# Shaping a minibinder against an Actinomyces 5' nucleotidase

The target is an NT5C-type 5' nucleotidase from Actinomyces, or possibly one domain of it.

Target sequence: MNPTILTTTFPQSLITPRGSGHAIIDIDLDGVCADYITAMRAICAKKFNIPEDSIPEPDTYNLADAKGWPIRDSKTFLQIHTKAVADHLYRKIPIFPGTKEAFNYLSDGGFHIRIATHRLISSGLHQIVVSDTAAWLEEHHLPYMSLCFVGPKDTLDANLHIEDSPSVASDLVRAHQQTVLMDRTYNRSITGVPRVHSWDELTRAIELHLNEARTASLT

The binder is a 69-residue miniprotein.

Starting sequence: SESSSDRRVKLRAFAGEGPFDPLDPDEESVFEREVDNLSEALEVFNENWPVLEKLLFPAPSNPAVIFKL

A model of the two together, with the target as the first chain:
Amino acid sequence: MNPTILTTTFPQSLITPRGSGHAIIDIDLDGVCADYITAMRAICAKKFNIPEDSIPEPDTYNLADAKGWPIRDSKTFLQIHTKAVADHLYRKIPIFPGTKEAFNYLSDGGFHIRIATHRLISSGLHQIVVSDTAAWLEEHHLPYMSLCFVGPKDTLDANLHIEDSPSVASDLVRAHQQTVLMDRTYNRSITGVPRVHSWDELTRAIELHLNEARTASLT
Amino acid sequence: SESSSDRRVKLRAFAGEGPFDPLDPDEESVFEREVDNLSEALEVFNENWPVLEKLLFPAPSNPAVIFKL
Repeated sequence: MNPTILTTTFPQSLITPRGSGHAIIDIDLDGVCADYITAMRAICAKKFNIPEDSIPEPDTYNLADAKGWPIRDSKTFLQIHTKAVADHLYRKIPIFPGTKEAFNYLSDGGFHIRIATHRLISSGLHQIVVSDTAAWLEEHHLPYMSLCFVGPKDTLDANLHIEDSPSVASDLVRAHQQTVLMDRTYNRSITGVPRVHSWDELTRAIELHLNEARTASLT
Repeated sequence: SESSSDRRVKLRAFAGEGPFDPLDPDEESVFEREVDNLSEALEVFNENWPVLEKLLFPAPSNPAVIFKL
């Protein structure tokens, strides 16, 4: 465990009492819970008739700019993405390992889990996006208290935000929101934001923080 | 019980110049319904989508749609 993660991830207390004082955790979907890159790699491999293992982990958030990806421009990306959404991408998208266990840990610990996603701004398929997202969450049995389709995430004040997007993480930091970055190949250039490499790392950091705070209060 | 089937769901939609706090009960929504479960909330969302689309898009706004369980 990185000691900096323990001290800088949780400068605010996470021992907010259950009830009206619930600690609120905002959790992104794509790149945090839902493995968008794996799904899009498979779709691109099939569309362009290339081996799936020939498509590397992306070095940029925008797949049209990612080295080794067959998507040449933003127009082509949008066409592929829109067709994928129409074919129920968000219902079928793979879940990252450890997600359900982490959600259960956080829910059992009294956190108010808010799903916060930009998915609503997808190309004109809003009804499919909303319905498939809700179904995916229910089918994976993820405990959540709110499903929030939002634009700016800094309008949702929370005790902790879990993100993968470089631009969203930067916006939240500028808004003085407590933020943790889930490590992905496309966000490795981001600094100044605490980083975890798995759900297990995050929940262990939260557990250590809560145990230290509880022990301190007993002294 | 903690299952979503046992909880009423509040569907709220927000639009405007923003920013807003869409979870503040005093924040004015452009659409709001309370229903018995998530499946009914999705039905309401889909049945009202023509109205919701005009309220949320393509207006110069910070759209938000919230399903509070």

The site includes a helical face of the target bearing Gln127, Val130 and Ala134, a strand from Ser146 to Phe149, and a loop containing Thr155 and Leu156. The binder's second helix lies against the helical face, its third strand pairs with the target's strand, and its loop around Pro22 meets the target's loop.

All structures and effects on binding described here are computed, and none has been tested experimentally.

## 1. What does F67L do in the binder's third strand?

Predicted affinity is much lower. The binder's Phe67 packs against the target's Val130, Leu147 and Phe149. Leucine keeps the packing and backbone hydrogen bond with Leu147 but no longer reaches the others, suggesting that this hydrophobic patch needs the ring's size.

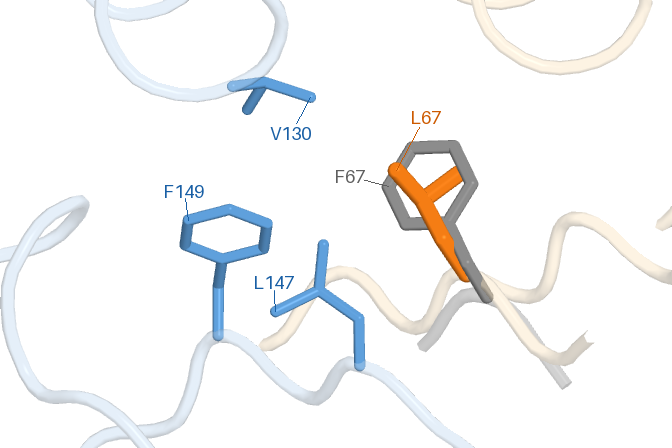
F67L is shown with the old side chain in gray, the new one in orange and the target's Val130, Leu147 and Phe149 in blue. Throughout, dashed lines are the polar contacts of just the one model drawn; a bond that most other predictions lack is treated as absent in the text.

## 2. How does the mutant F20L/L23M/N46S fare?

Predicted affinity is about the same, and the starting design stays. In the loop, Leu20 only grazes the target's Thr155, as phenylalanine does, and Met23 takes over leucine's contact with the target's Arg114. In the helix, the shorter Ser46 still hydrogen-bonds to the target's Gln127 but loses Ser131.

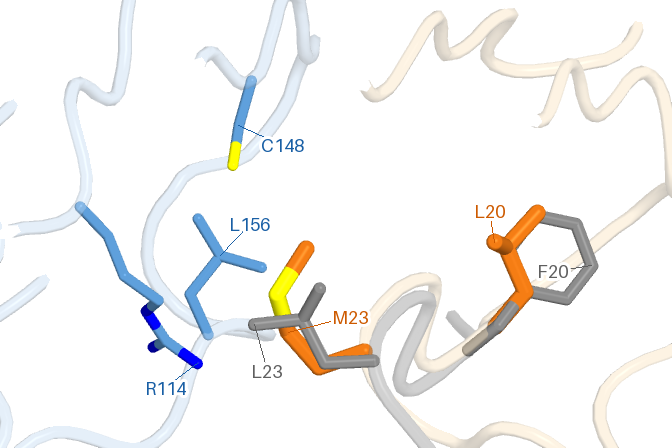
L23M and F20L are shown with the target's Arg114, Cys148 and Leu156.

## 3. What follows from A64T?

The modelled interface deteriorates sharply. Ala64, in the third strand, rests on the target's Val150, whereas threonine only brushes Phe149, Val150 and Thr155. The binder's Asn46 also loses a hydrogen bond to the target's Gln127. The branched side chain may seat differently here, though these changes hardly explain so large a drop.

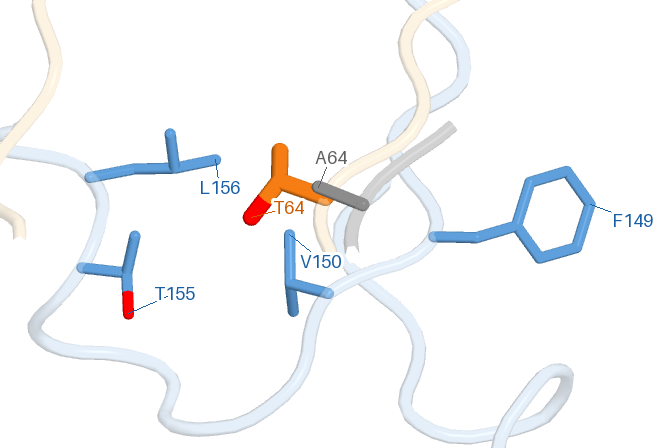
A64T is shown with the target's Phe149, Val150, Thr155 and Leu156.

## 4. What happens when the edits are combined as A64T/F67L?

Predicted affinity is lower than for the starting design. Thr64 again sits loosely by the target's Val150, while Leu67 gives up the ring's packing and the backbone bond to Leu147. The pair costs less than either edit alone, which the contacts do not explain.

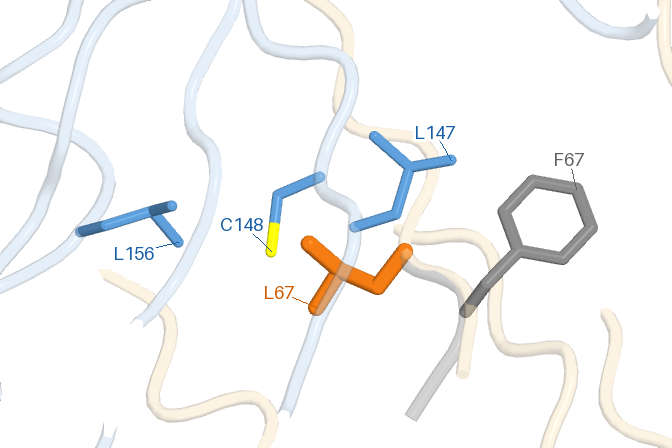
F67L is shown near the target's Leu147, Cys148 and Leu156, with the old binder laid onto the new pose.

## 5. How does L42Y/K68I/L69M affect the interface?

These edits are expected to reduce affinity greatly. In the helix, Leu42 packs on the target's Ala134, but the bulkier Tyr42 meets Ser131 instead, and the binder's Asn46 loses a hydrogen bond to Gln127. Near the binder's end, Ile68 and Met69 preserve the earlier contacts. Tyrosine is therefore the likeliest cause, although it is not tested alone.

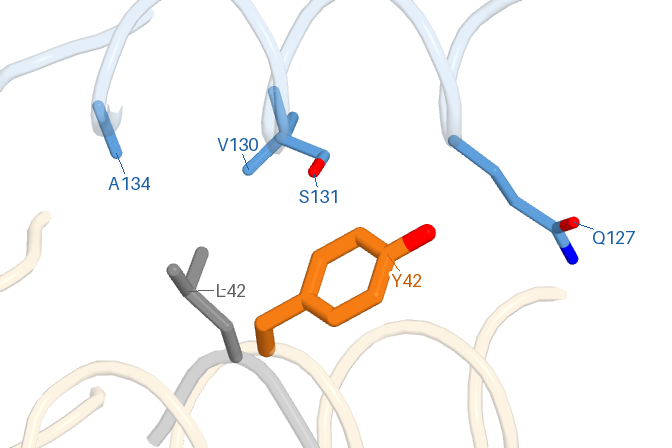
L42Y is shown with the target's Gln127, Val130, Ser131 and Ala134.

## 6. What comes of F67Q?

Predicted affinity is far lower. Glutamine loses the packing on the target's Val130, Leu147 and Phe149, along with the backbone bond to Leu147. The binder shifts, and its Asn46 no longer hydrogen-bonds to the target's Gln127. A polar amide seems a poor substitute for a ring on this nonpolar surface.

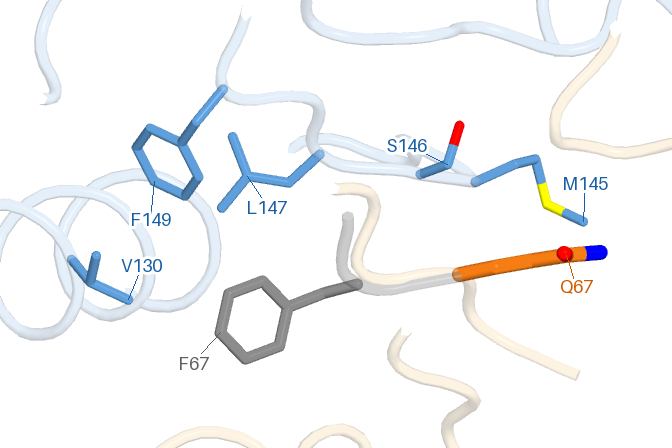
F67Q is shown with the target's Val130, Met145, Ser146, Leu147 and Phe149.

## 7. Where does L38P/N46D/P63L lead?

The modelled interface deteriorates severely. Pro38 loses leucine's contact with the target's Glu138 and may distort the binder's helix. Asp46 touches the target's Gln127 but lacks asparagine's hydrogen bonds there and to Ser131. In the loop before the third strand, Leu63 trades a backbone bond with the target's Gly151 for packing on Phe149 and Val150. The separate effects cannot be told apart.

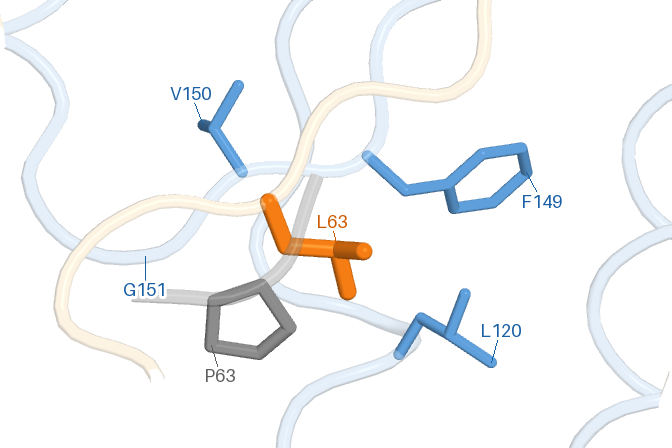
P63L is shown with the target's Leu120, Phe149, Val150 and Gly151.

## 8. What is the effect of L23F?

Predicted affinity is higher, and this mutant becomes the best design so far. The binder's loop residue Leu23 packs only on the target's Arg114, while phenylalanine also reaches Ser146, Cys148 and Leu156. The broad ring probably covers surface that leucine leaves exposed.

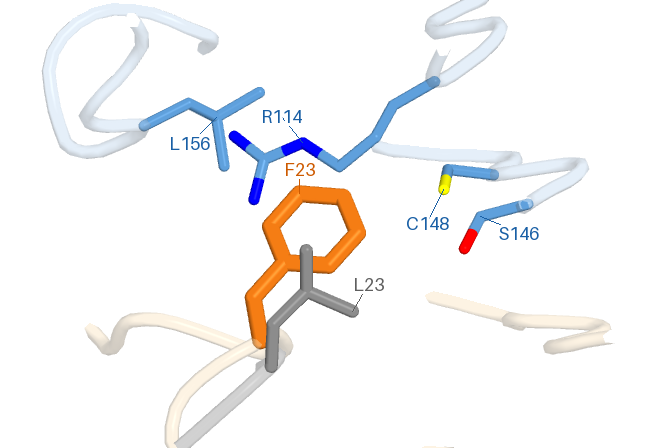
L23F is shown with the target's Arg114, Ser146, Cys148 and Leu156.

## 9. With Phe23 in place, what does D21H/L38M/V65R do?

The edits are expected to reduce affinity substantially. The binder's Val65 packs on the target's Leu120 and pairs its backbone with Phe149. Arginine keeps neither contact, and the binder shifts, plausibly because a long, charged side chain fits this strand position badly. Met38 also moves from the target's Glu138 to Ala134 and Tyr144, while His21 remains peripheral, so arginine may not be the sole cause.

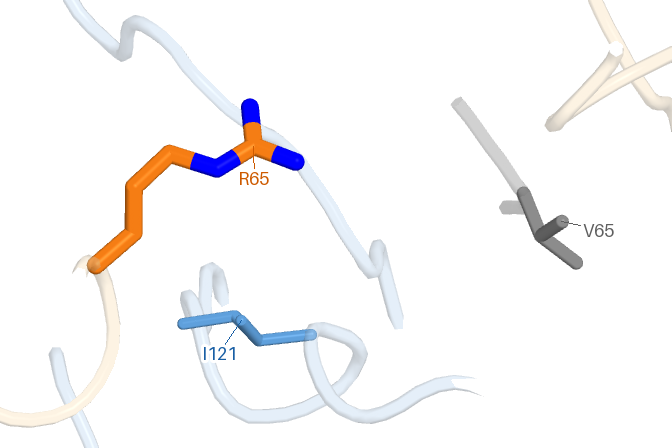
V65R is shown near the target's Ile121, with the old binder laid onto the new pose.

## 10. How does D21N/E53K/A64T compare?

The modelled interface improves, making this the best design so far. Asn21 lies lightly against the target's Thr155, Leu156 and Asp157, and removing aspartate's charge may ease repulsion from Asp157. Helix residue 53 has no lasting target contact before or after, and Thr64 loosens the packing on Val150. Since A64T alone fares poorly in the starting design, its effect appears to depend on context. The contacts do not identify the source of the gain.

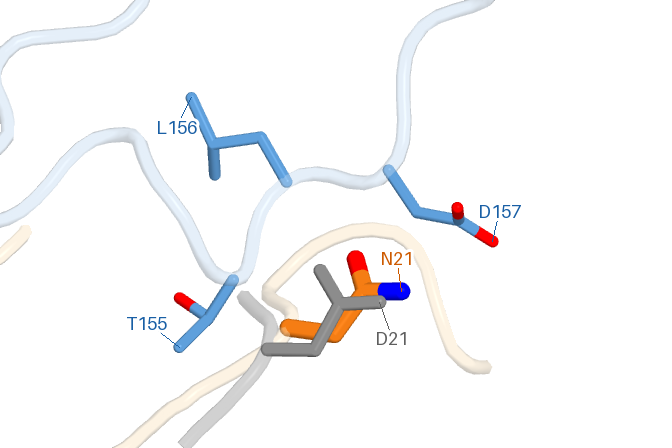
D21N is shown with the target's Thr155, Leu156 and Asp157.

## 11. What does P63A/F67L do to this new design?

Predicted affinity is lower. The binder shifts, and Leu67 only skims the target's Met145 and Ser146, losing the hydrophobic patch and the backbone bond to Leu147. Ala63 meets the target's Leu156 in place of proline's contact with Ile121. The result fits the earlier losses on removing Phe67.

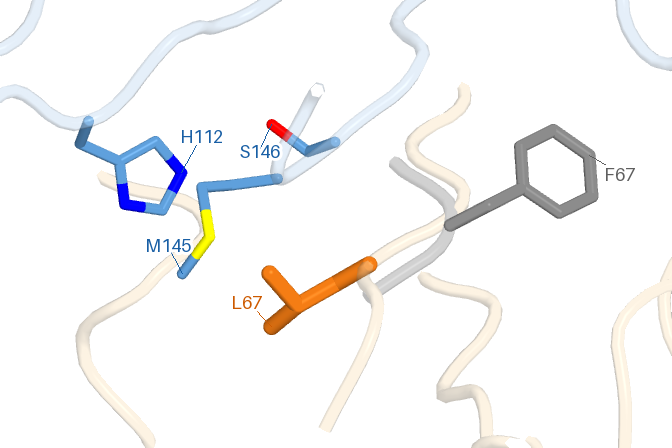
F67L is shown near the target's His112, Met145 and Ser146, with the old binder laid onto the new pose.

## 12. What is the result of F23L/P63A?

The modelled interface deteriorates. Leu23 gives up the ring's contacts with the target's Arg114, Ser146 and Cys148 and merely grazes Ile24. Ala63 exchanges packing on the target's Ile121 for a backbone bond to Gly151. Undoing the favorable L23F edit is the more likely cause.

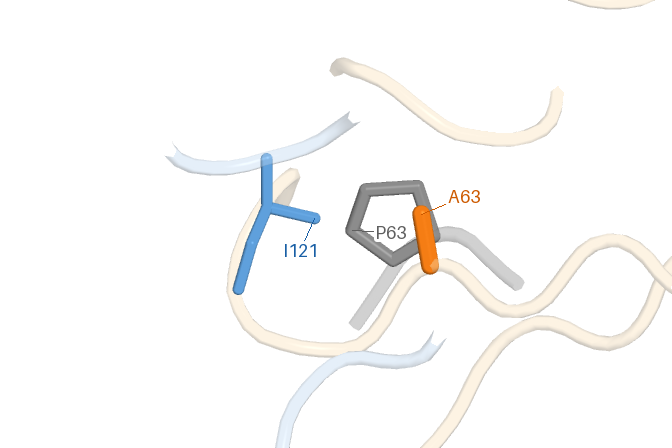
P63A is shown with the target's Ile121.

## 13. How does the binder respond to F23L/F67L?

Predicted affinity is much lower. Leu23 moves from the patch around the target's Cys148 to Ile24 and His112. Leu67 this time reaches the target's Val130 and Phe149 and keeps its backbone bond, but loses packing on Leu147. Even when it reaches the patch, leucine seems to fill it less well than phenylalanine.

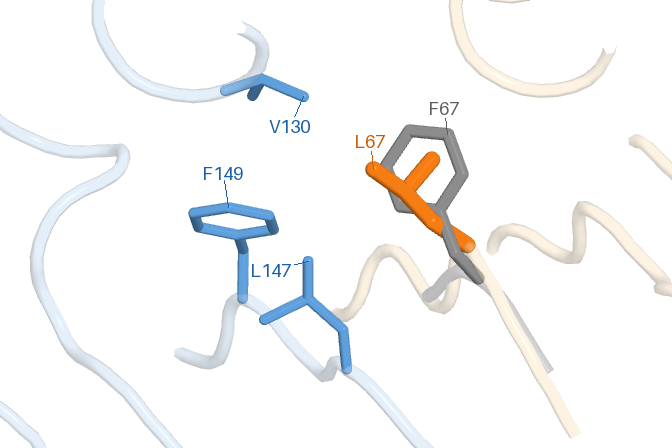
F67L is shown with the target's Val130, Leu147 and Phe149.

## 14. What changes with L42Y/N46Q/T64V?

A large reduction in affinity is expected. Tyr42 keeps the target's Ala134, adds Leu147 and hydrogen-bonds to Tyr144, and Val64 packs on Val150. However, Gln46 holds the target's Gln127 without Ser131, and the binder's Leu38 leaves Glu138. Larger side chains may crowd the helix, but the contacts do not clearly account for the drop.

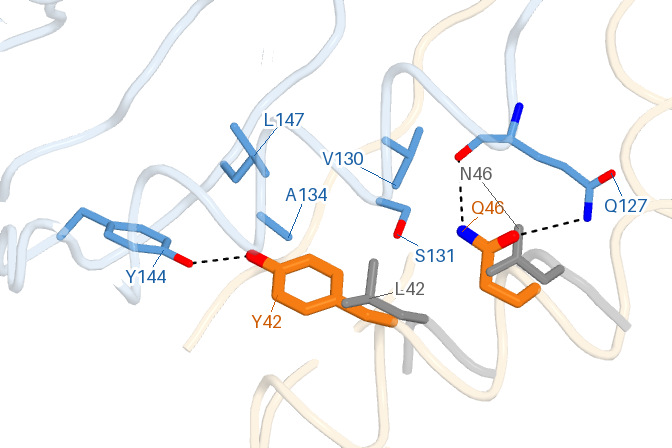
L42Y and N46Q are shown with the target's Gln127, Val130, Ser131, Ala134, Tyr144 and Leu147.

## 15. What does R7F/P19N/L69N bring about?

Predicted affinity is lower. The terminal Asn69 keeps the backbone bond to the target's Met145 but loses leucine's packing on Tyr144 and Met145, which suggests that this spot prefers a nonpolar side chain. In the loops, Phe7 loses arginine's faint contact with Met145, and Asn19 touches the target's Thr155 as proline does.

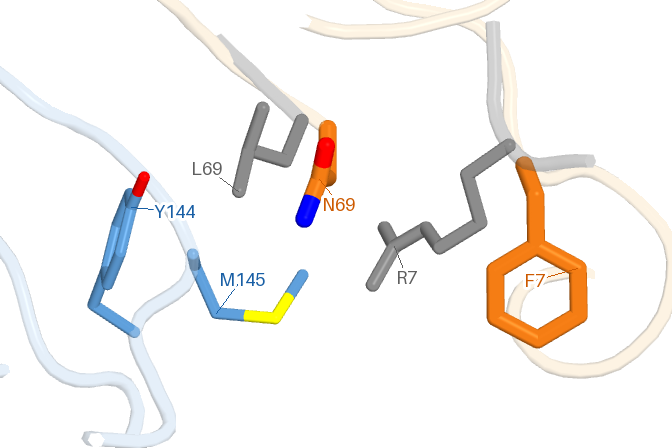
L69N and R7F are shown with the target's Tyr144 and Met145.

## 16. How does K10S/P63A turn out?

These edits are expected to enhance affinity, and the mutant becomes the best design so far. Residue 10, in the first strand, has no persistent target contact either way. Ala63 replaces proline's packing on the target's Ile121 with light touches there and from Phe149 to Gly151, while the binder's Phe23 regains Leu156 and loses Ser146. The contacts offer no clear explanation, but unlike the earlier P63A mutants, this one retains both Phe23 and Phe67.

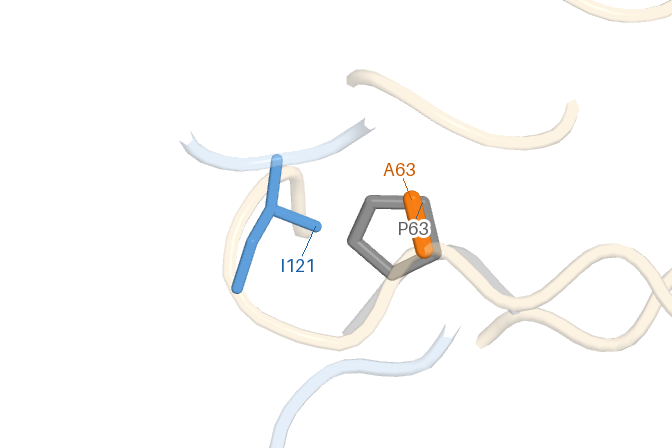
P63A is shown with the target's Ile121.

## 17. What is the outcome of S61R/T64I?

The modelled interface deteriorates. In place of serine's faint contacts, the loop residue Arg61 forms a salt bridge with the target's Asp154, and Ile64 gains a backbone bond to Phe149. But the binder shifts, and its Asn21 loses its hydrogen bond and packing with the target's Thr155. The rearrangement may cost more than the new bonds return.

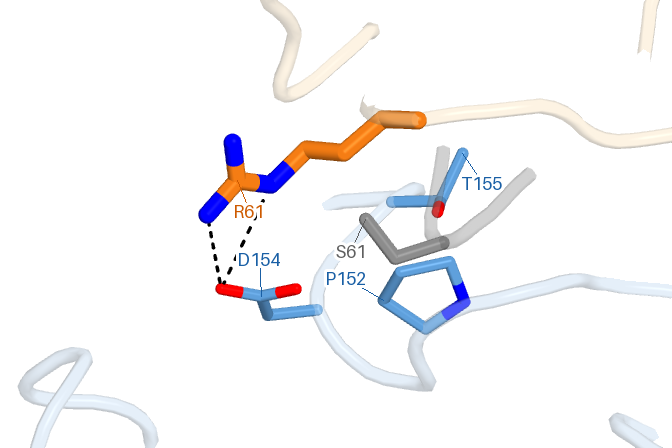
S61R is shown near the target's Pro152, Asp154 and Thr155, with the old binder laid onto the new pose.

## What does this target want from a binder?

The best design overall is mutant 16, which carries K10S/D21N/L23F/E53K/P63A/A64T. Its predicted affinity is much higher than that of the starting design, and its interface is modelled with confidence.

Final sequence: SESSSDRRVSLRAFAGEGPFNPFDPDEESVFEREVDNLSEALEVFNENWPVLKKLLFPAPSNATVIFKL

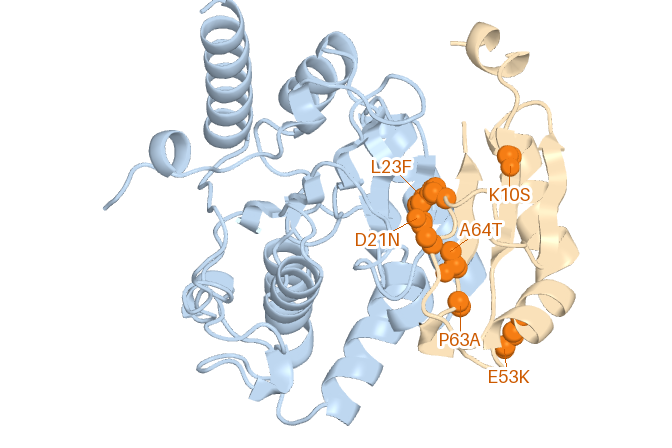
The final complex shows the target in pale blue, the binder in pale orange and the side chains that differ from the start as orange spheres.

The predictions favor a binder strand that pairs with the target's backbone and presents nonpolar side chains: Val65 toward the target's Leu120, Ile66 toward Cys148, Phe67 toward Val130, Leu147 and Phe149, and Leu69 toward Tyr144 and Met145. They also favor an aromatic ring at binder position 23, against the target's Arg114, Cys148 and Leu156. The two phenylalanines have the clearest support, because single edits test them.

In the binder's helix, the favored design keeps Leu38 and Leu42 against the target's Glu138 and Ala134, the aromatic Phe45, Trp49 and Phe57 around His126, Gln127 and Val130, and Asn46 hydrogen-bonded to Gln127 and Ser131. Serine also appears tolerable at position 46. The neutral Asn21 and small Ala63 succeed in the models only as parts of combinations.

The predictions argue against leucine or glutamine at position 67 and against returning to leucine at 23. Less certainly, since other edits accompany them, they disfavor proline at 38, tyrosine at 42, arginine at 65 and asparagine at 69. New hydrogen bonds or salt bridges do not ensure higher predicted affinity when established contacts are lost along the way.